# A helical minibinder against protein-L-isoaspartate O-methyltransferase

The target was a gammaproteobacterial protein-L-isoaspartate O-methyltransferase, from a family known for repairing damaged aspartyl residues. Its site comprised a helix and a tyrosine-rich loop near the N terminus.

Target sequence: MKDHNSSSLNKVKNYIRTFNIIDEDVLDSMCDTDRSLFTPDYYKPFAYSDIQIPLSHGQKMLLPSVEGTILQEMKLTKEDKLLVCGSGTGYLSVCATKLASHVTGIDIHEDFILKSFENTKTHKPKNLSLKHLDINNNWDIISDYNRIIMTFSVNSSKMILDHMSEDSRAFIFTGDEYSPIKSGKIISKTENNGYTRDHIIQTNINHIIKGLNDDD

Starting binder, 89 residues: MSLEEIQEVFKEFQEAAKDYDPDDPEQVDDMGRLYLELQFFAAAPDDELSDEEKALREEVQEALQAFKDQVMRQGEEREAKDDRRRRRR

In silico complex, binder last:
């Protein structure tokens, strides 16, 4: 009996399309990266489910629809250097390596970084860096990238805007810490400290870890 | 996928869900494939489905939710057991 794995990959791609993901490079990046390899073993059947899969520390994986929306709206090219704040299990960061020149994933949780190395060891992207970093002590790193993704919400975009370079683009989530729904936005930094904001999506997402904003 | 193919996958899913063992890698892989295919069917737009397929979609959605709830509940029970010391009597 013949193997039908290519049929299964086509179905994954078609499912992701139902979330209004139409960029073929984004679709290919998400399908060529097996999300089940980045999903905790216990929850593996739900790798493409419409739930936020539990992680340690009360954290959760993003929905696949949110991941695809972020990647599509960021308009990544092979000239782009991307920073992913809150890299988690590494799935979104690895998808992005197929789209950007270089991807740096950071996370405040060291065990997430170690797990991300483990998840990528069989197919290690040459253009991926993973670092254990607390963004609250390292906002300056943002100026080294022309593309920034934050996978957690903040109360305001001030710190990100203050550190974004001219002609850079970020996907961030904003909202009150206790709001159940946060606003996902594209921010584009322009000349003379100008910027634009475009609302993209509303979704439930974890807030920046307590204490990261206390010393602002 | 045809209605008959969906019905066959659904039957396989229901059988695999009986006594499902999330610690058995083969069962996890098999369930992952079955669950994903049914999830694709369950997500289809109304205008792409016949009335018969819409009725099956509802049945599939309920079964997928029940299985997910079962696995999530078992996961919570495993975490609770890990937190408790054994009682001595």
């Amino acid at each position: 009996m013949k193997d039908h794995n290519s049929s299964s990959l086509n179905k994954v791609k078609n499912y992701i399309r139902t979330f209004n993901i139409i960029d073929e490079d984004v679709l290919d990046s998400m399908c060529d990266t097996d999300r089940s390899l980045f999903t905790p073993d216990y929850y593996k059947p739900f790798a493409y489910s419409d739930i936020q899969i539990p992680l340690s520390h009360g954290q959760k994986m993003l929905l696949p629809s949110v991941e695809g929306t972020i990647l599509q709206e960021m308009k990544l090219t092979k000239e782009d250097k991307l920073l992913v704040c809150g890299s988690g299990t590494g799935y979104l960061s690895v998808c992005a390596t197929k789209l950007a020149s270089h991807v740096t994933g950071i996370d405040i949780h060291e065990d997430f970084i170690l797990k991300s190395f483990e998840n990528t060891k069989t197919h290690k992207p040459k253009n991926l860096s993973l670092k254990h970093l607390d963004i609250n002590n390292n906002w300056d790193i943002i100026s080294d990238y022309n593309r920034i993704i934050m996978t957690f919400s903040v109360n305001s975009s001030k710190m990100i805007l203050d550190h974004m370079s001219e002609d850079s683009r970020a996907f961030i989530f904003t909202g009150d810490e206790y709001s159940p729904i946060k606003s996902g936005k594209i921010i584009s930094k322009t000349e003379n400290n100008g910027y634009t904001r475009d609302h993209i999506i509303q979704t439930n997402i974890n807030h920046i870890i307590k204490g990261l904003n206390d010393d602002d | 996928m045809s209605l008959e193919e969906i019905q066959e996958v659904f039957k396989e899913f229901q059988e695999a869900a009986k006594d499902y063992d999330p610690d058995d890698p083969e069962q996890v892989d098999d369930m992952g494939r079955l669950y994903l295919e049914l999830q694709f069917f369950a997500a289809a737009p109304d205008d792409e489905l016949s009335d018969e397929e819409k009725a099956l979609r509802e049945e599939v959605q309920e079964a997928l939710q029940a299985f997910k709830d079962q696995v999530m509940r078992q996961g919570e029970e495993r975490e609770a057991k890990d937190d408790r010391r054994r009682r001595r009597r």

The target's helix presented Lys11, Val12 and Tyr15, and the loop ran from Asp41 to Pro54. The binder's helix 2 reached both, while its helix 3 lay along the loop. All structures here were computed, and the binding outcomes were judged from those models rather than measured. Each mutant was made from, and compared with, the best design so far, called the template.

## Helix 2 at the target's Tyr15 and Phe46

Q39R replaced a binder glutamine that packed against the target's Tyr15 and hydrogen-bonded to it. In the model, this mutant seemed to bind far less strongly than the template. Arginine kept both interactions and also reached the target's Ser49, so lost contacts were not the explanation. A long, charged side chain may have been costly to bury there.

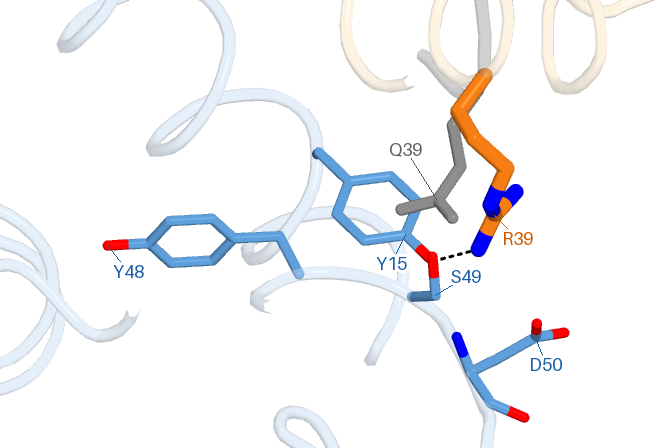
Q39R beside the target's Tyr15, Tyr48 and Ser49, with the old side chain gray, the new one orange and target residues blue. Throughout, dashed lines are the polar contacts of just the one model drawn; some don't hold up in repeat predictions, and the text doesn't count them.

Y35E removed a binder ring that rested on the target's Phe46. Relative to the template, it greatly weakened the predicted association. The complex could no longer be modeled reliably, plausibly because a carboxylate made a poor partner for a nonpolar ring.

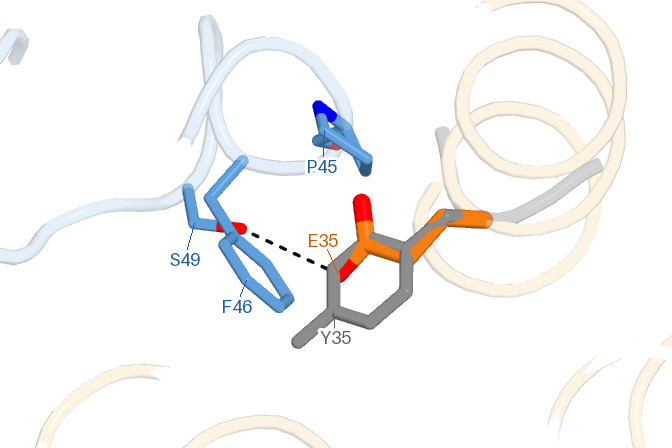
Y35E near the target's Pro45, Phe46 and Ser49.

## Helix 3 along the target's loop

G75M added a side chain where the binder's backbone hydrogen-bonded to the target's Tyr42. Modeling suggested that the binder lost affinity. The bond survived, and methionine packed against the target's Tyr42 and Tyr43, but it may have crowded a spot where the helix approached closely.

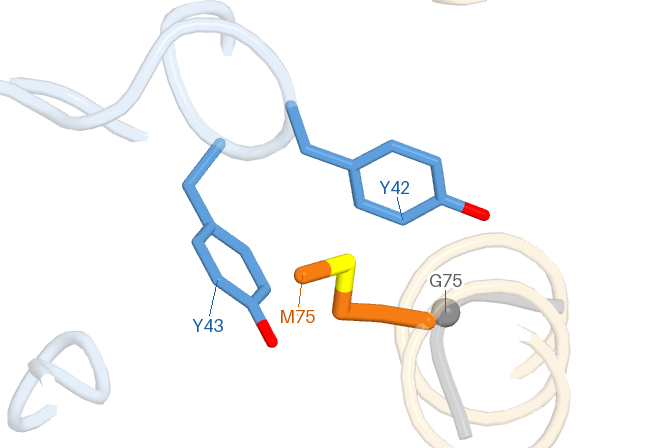
G75M beside the target's Tyr42 and Tyr43.

F67L shrank another binder residue lying against the target's Phe46. The mutant was predicted to bind better and became the template. Leucine kept that contact, while the binder's Asp23 and Val71 picked up the target's Tyr42 and Tyr43, respectively, and Gly75 lost its backbone hydrogen bond. The smaller hydrophobe perhaps let helix 3 settle more comfortably.

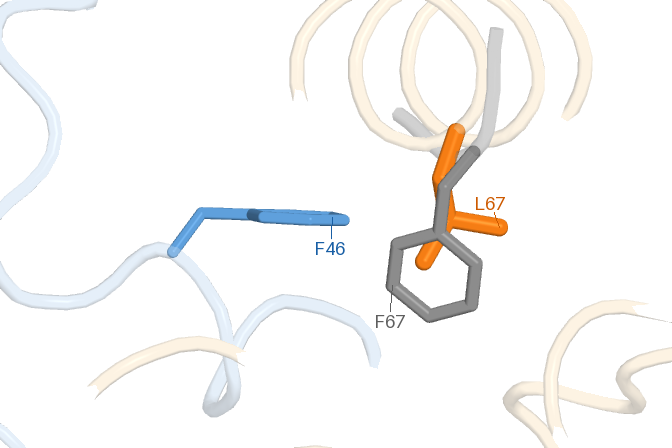
F67L against the target's Phe46.

D69E lengthened a binder side chain that had no persistent contact with the target. With it, the binder was expected to bind just as tightly, and the template stayed. Glutamate kept the charge and likewise stayed clear of the interface.

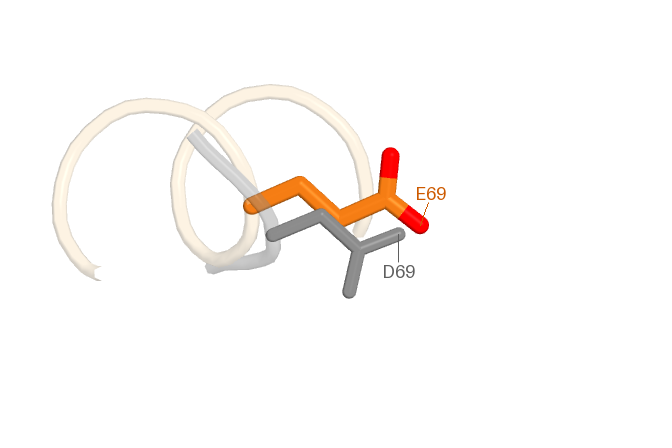
D69E, with no target residue near enough to draw.

M1N/P22V/G75N changed the binder's uninvolved first residue, a proline lying on the target's Tyr42, and the glycine that now only grazed Tyr42 and Tyr43. This mutant appeared to bind far more weakly in the model. Asn1 brushed the target's Lys11, Val22 stayed on Tyr42, and Asn75 hydrogen-bonded to both tyrosines. However, the binder's Asp23 lost the target's Tyr42, and Met72 lost Ile51. Crowding at position 75 or the loss of proline's rigidity could have contributed.

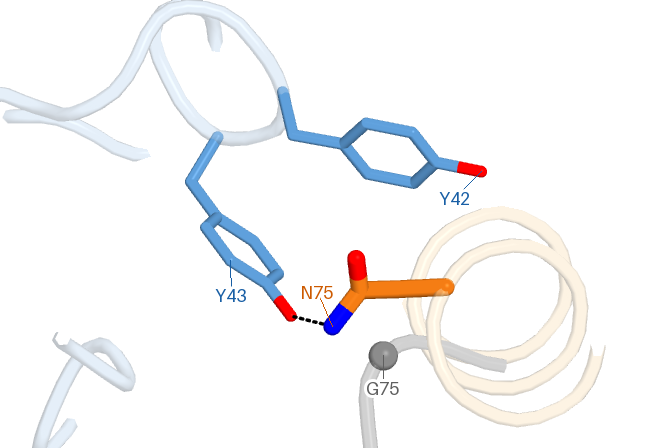
G75N beside the target's Tyr42 and Tyr43.

Y20H/Y35F/L67D altered the binder's Tyr20, which skimmed the target's Pro45; Tyr35, which covered Pro45 and Phe46; and Leu67, also on Phe46. The computed association was much weaker than the template's, and no trustworthy pose emerged. Aspartate beside the target's Phe46 was the likeliest culprit, echoing Y35E, though it was not tested alone.

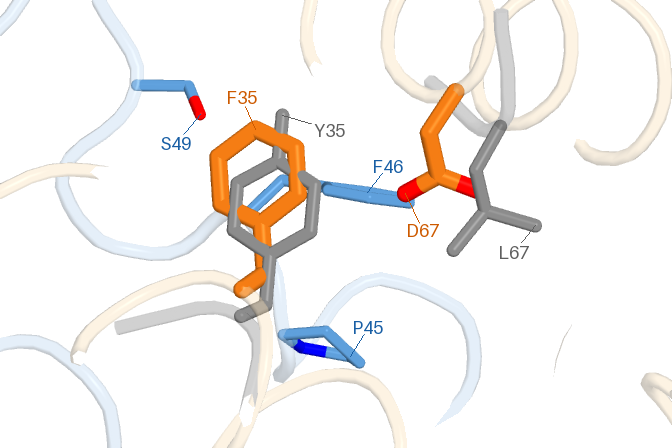
Y35F and L67D laid onto the template's pose, near the target's Pro45, Phe46 and Ser49.

G75I put a branched side chain on the binder where glycine lightly touched the target's Tyr42 and Tyr43. Modeling indicated a large loss of affinity. Isoleucine packed on both rings, and hydrogen bonds appeared elsewhere, including from the binder's Asp23 and Arg78 to the target's Tyr42. As with methionine, extra contacts did not help, suggesting that the helix needed room here.

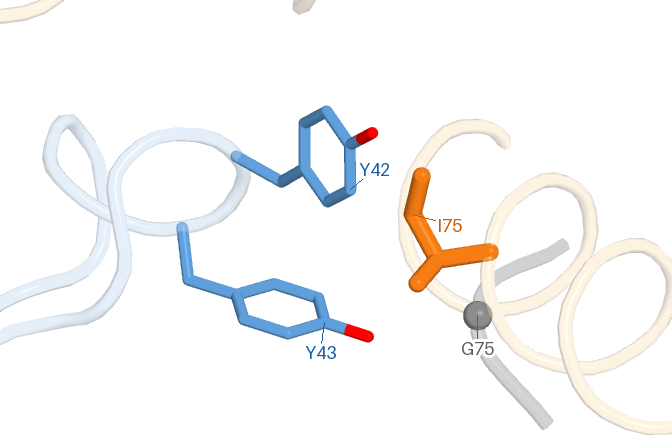
G75I against the target's Tyr42 and Tyr43.

D30N/D69E/M72L combined two binder positions away from the target with a methionine that lay on the target's Tyr43, Ile51 and Pro54. The mutant was predicted to bind about as well and was not kept. Leucine held all three contacts, apparently serving as an equivalent hydrophobe, while the other two residues remained outside the interface.

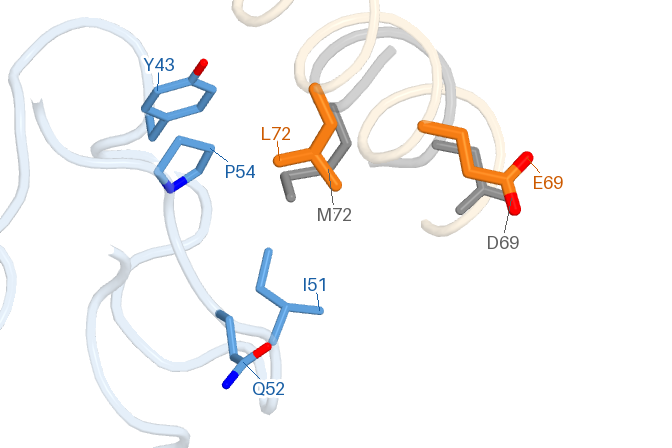
M72L and D69E, with the target's Tyr43, Ile51, Gln52 and Pro54.

## Helix 2 and its neighbors across the site

L36F/A43R/K68M changed binder residues that touched, in order, the target's Tyr48, its Tyr15, and its Phe46 and Ile51. The binder was expected to bind less tightly. Its Phe36 spread onto the target's Lys11, Val12 and Tyr15, Arg43 hydrogen-bonded to Thr18, and Met68 kept lysine's partners. The pose shifted, however, and the binder's Met31 and Tyr35 came off the target's Pro45. The added bulk may have displaced helix 2.

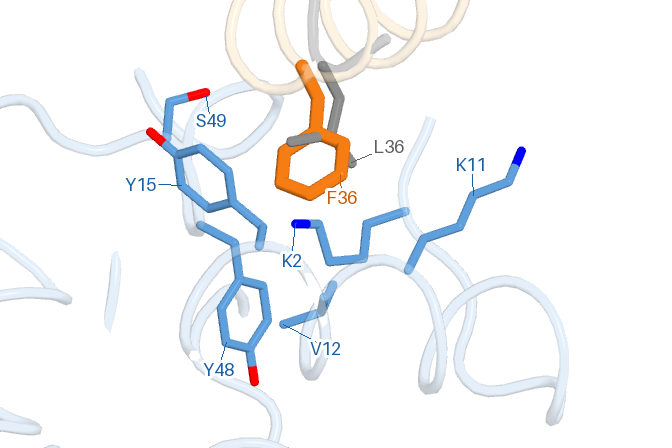
L36F, with the old binder laid onto the new pose, near the target's Lys11, Val12, Tyr15 and Tyr48.

M31Q/L36T/K68S put polar residues where the binder packed on the target's Pro45, on Tyr48, and on Phe46 and Ile51, respectively. The modeled mutant seemed to bind less strongly than the template. Gln31 and Thr36 only brushed the target's Pro45, and Ser68 kept Phe46 but not Ile51. A new hydrogen bond from the binder's Tyr35 to the target's Ser49 apparently could not offset the thinner nonpolar packing.

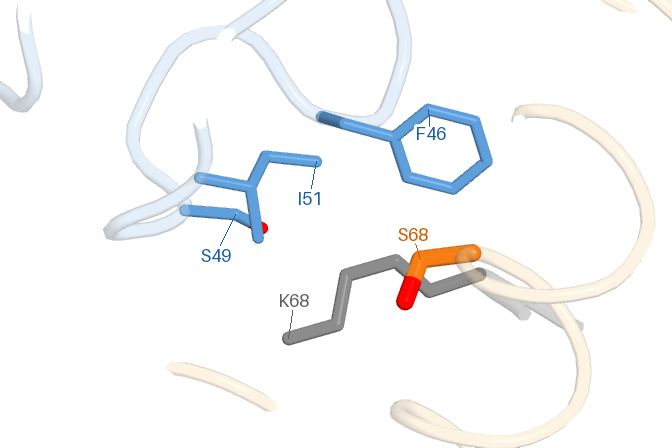
K68S near the target's Phe46, Ser49 and Ile51.

Y35W/E48R/G75A enlarged the binder's ring on the target's Pro45 and Phe46, reversed a charge outside the interface, and added a methyl where glycine grazed the target's Tyr42 and Tyr43. Together they sharply weakened the predicted association. Trp35 kept its partners and hydrogen-bonded to the target's Ser49, and Ala75 touched Tyr42. Arg48 made no lasting contact, and the binder's Met72 lost the target's Ile51. Either enlargement could have caused crowding.

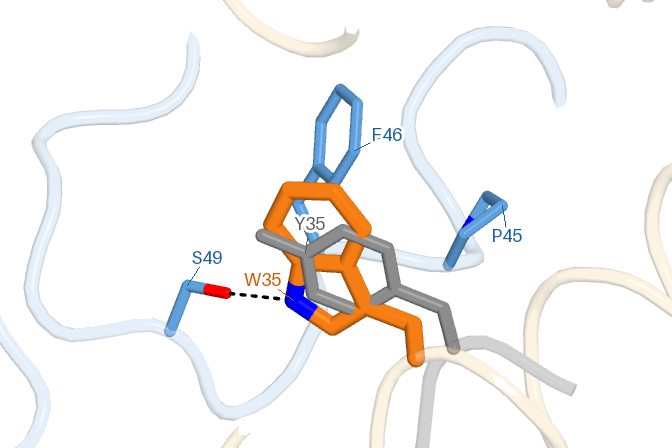
Y35W beside the target's Pro45, Phe46 and Ser49.

G32S/Y35F/Q39L changed a binder glycine skimming the target's Pro45, the tyrosine on Pro45 and Phe46, and the glutamine then hydrogen-bonded to Tyr15 and Ser49. Modeling suggested that the binder gained affinity, and this mutant became the template. Ser32 lightly touched the target's Lys44 and Pro45, Phe35 kept tyrosine's packing, and Leu39 gave up the hydrogen bonds to pack against Tyr15 and Tyr48. The binder's Met72 slipped off the target's Ile51. A less polar face probably suited these rings, although no single mutation could be credited.

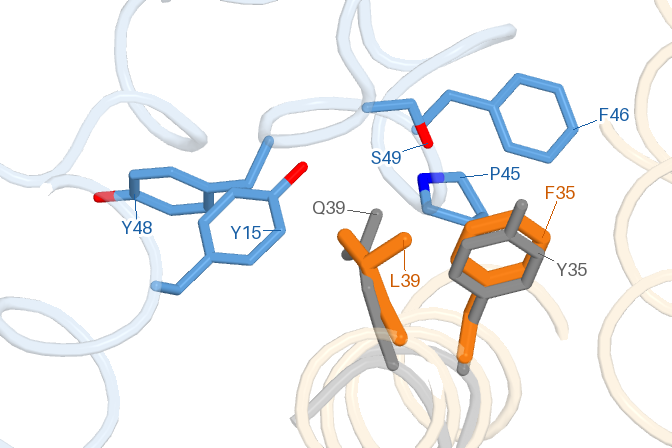
Q39L and Y35F among the target's Tyr15, Pro45, Phe46 and Tyr48.

D23P/L39I/F40L replaced binder residues lying on the target's Tyr42, on Tyr15 and Tyr48, and on Lys11, Val12 and Tyr15, respectively. The mutant was predicted to bind worse. Leu40 retained its partners, but Pro23 left the target and Ile39 no longer reached Tyr48. Those losses may have accounted for the decline.

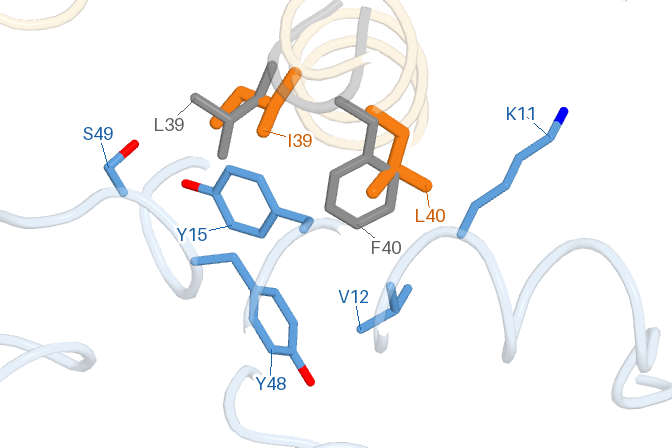
F40L and L39I near the target's Lys11, Val12, Tyr15 and Tyr48.

F40D/L67F/G75H charged the binder position covering the target's Lys11, Val12 and Tyr15, restored the ring facing Phe46, and replaced the glycine near Tyr42 and Tyr43. The binder was expected to bind far less tightly. Asp40 kept only the target's Lys11, Phe67 touched Pro45 and Phe46, and His75 packed on both loop tyrosines. Lost hydrophobic cover probably compounded two changes at positions where added bulk had already compared poorly.

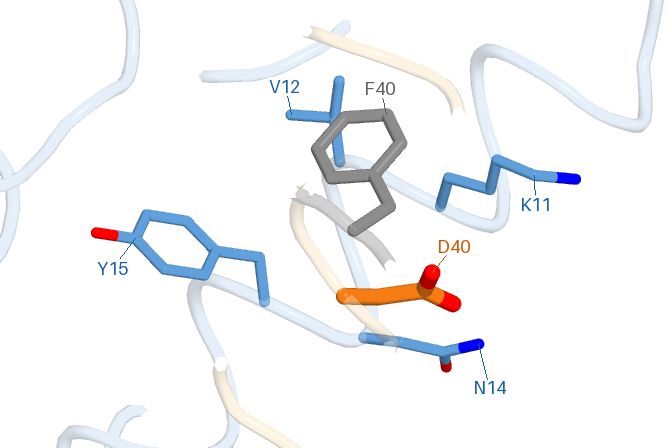
F40D beside the target's Lys11, Val12 and Tyr15.

A43K lengthened a binder residue touching the target's Tyr15. In the model it appeared to bind about as strongly as the template, which was retained. Lysine kept the same contact, presumably leaving its charge in solvent at the interface's edge.

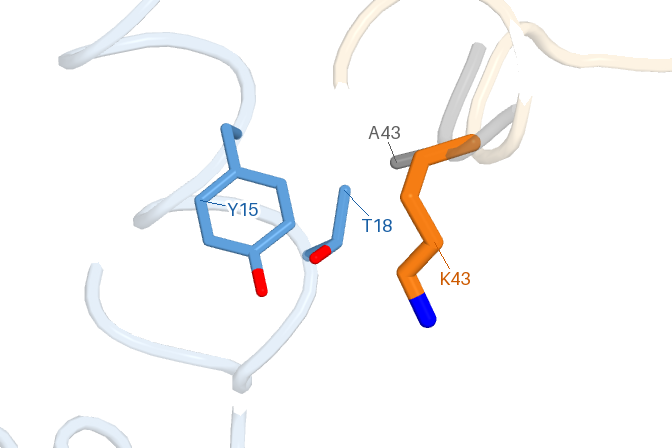
A43K near the target's Tyr15 and Thr18.

## What the target wants

The best design was G32S/Y35F/Q39L/F67L. Its interface was confidently modeled, and it was predicted to bind far better than the starting binder.

Final sequence: MSLEEIQEVFKEFQEAAKDYDPDDPEQVDDMSRLFLELLFFAAAPDDELSDEEKALREEVQEALQALKDQVMRQGEEREAKDDRRRRRR

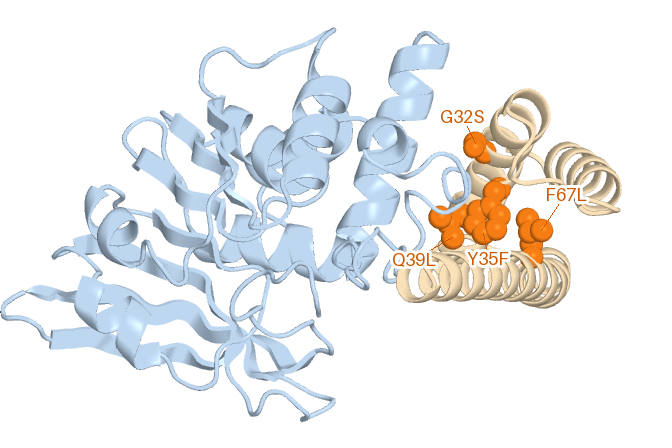
The final complex, with the target pale blue, the binder pale orange and side chains that differ from the start shown as orange spheres.

The predictions favored a well-fitted, largely nonpolar binder face. On helix 2, that meant Phe35 over the target's Pro45 and Phe46, Leu36 and Leu39 against Tyr48, and Phe40 over Lys11, Val12 and Tyr15, with Met31 also covering Pro45. Several of these preferences rested on combined mutations. On helix 3, leucine was preferred to phenylalanine at position 67, while the long Lys68 side chain spanned the target's Phe46 and Ile51. Methionine or leucine served at binder position 72. The binder's Pro22, Asp23, Val71 and Arg78 surrounded the target's Tyr42, and positions 30, 43 and 69 accepted some variation.

The models argued against acidic residues facing the target's Phe46, arginine at binder position 39, and any side chain tried in place of the binder's Gly75. Extra contacts and hydrogen bonds repeatedly accompanied weaker predicted binding, so fit appeared to matter more than their number.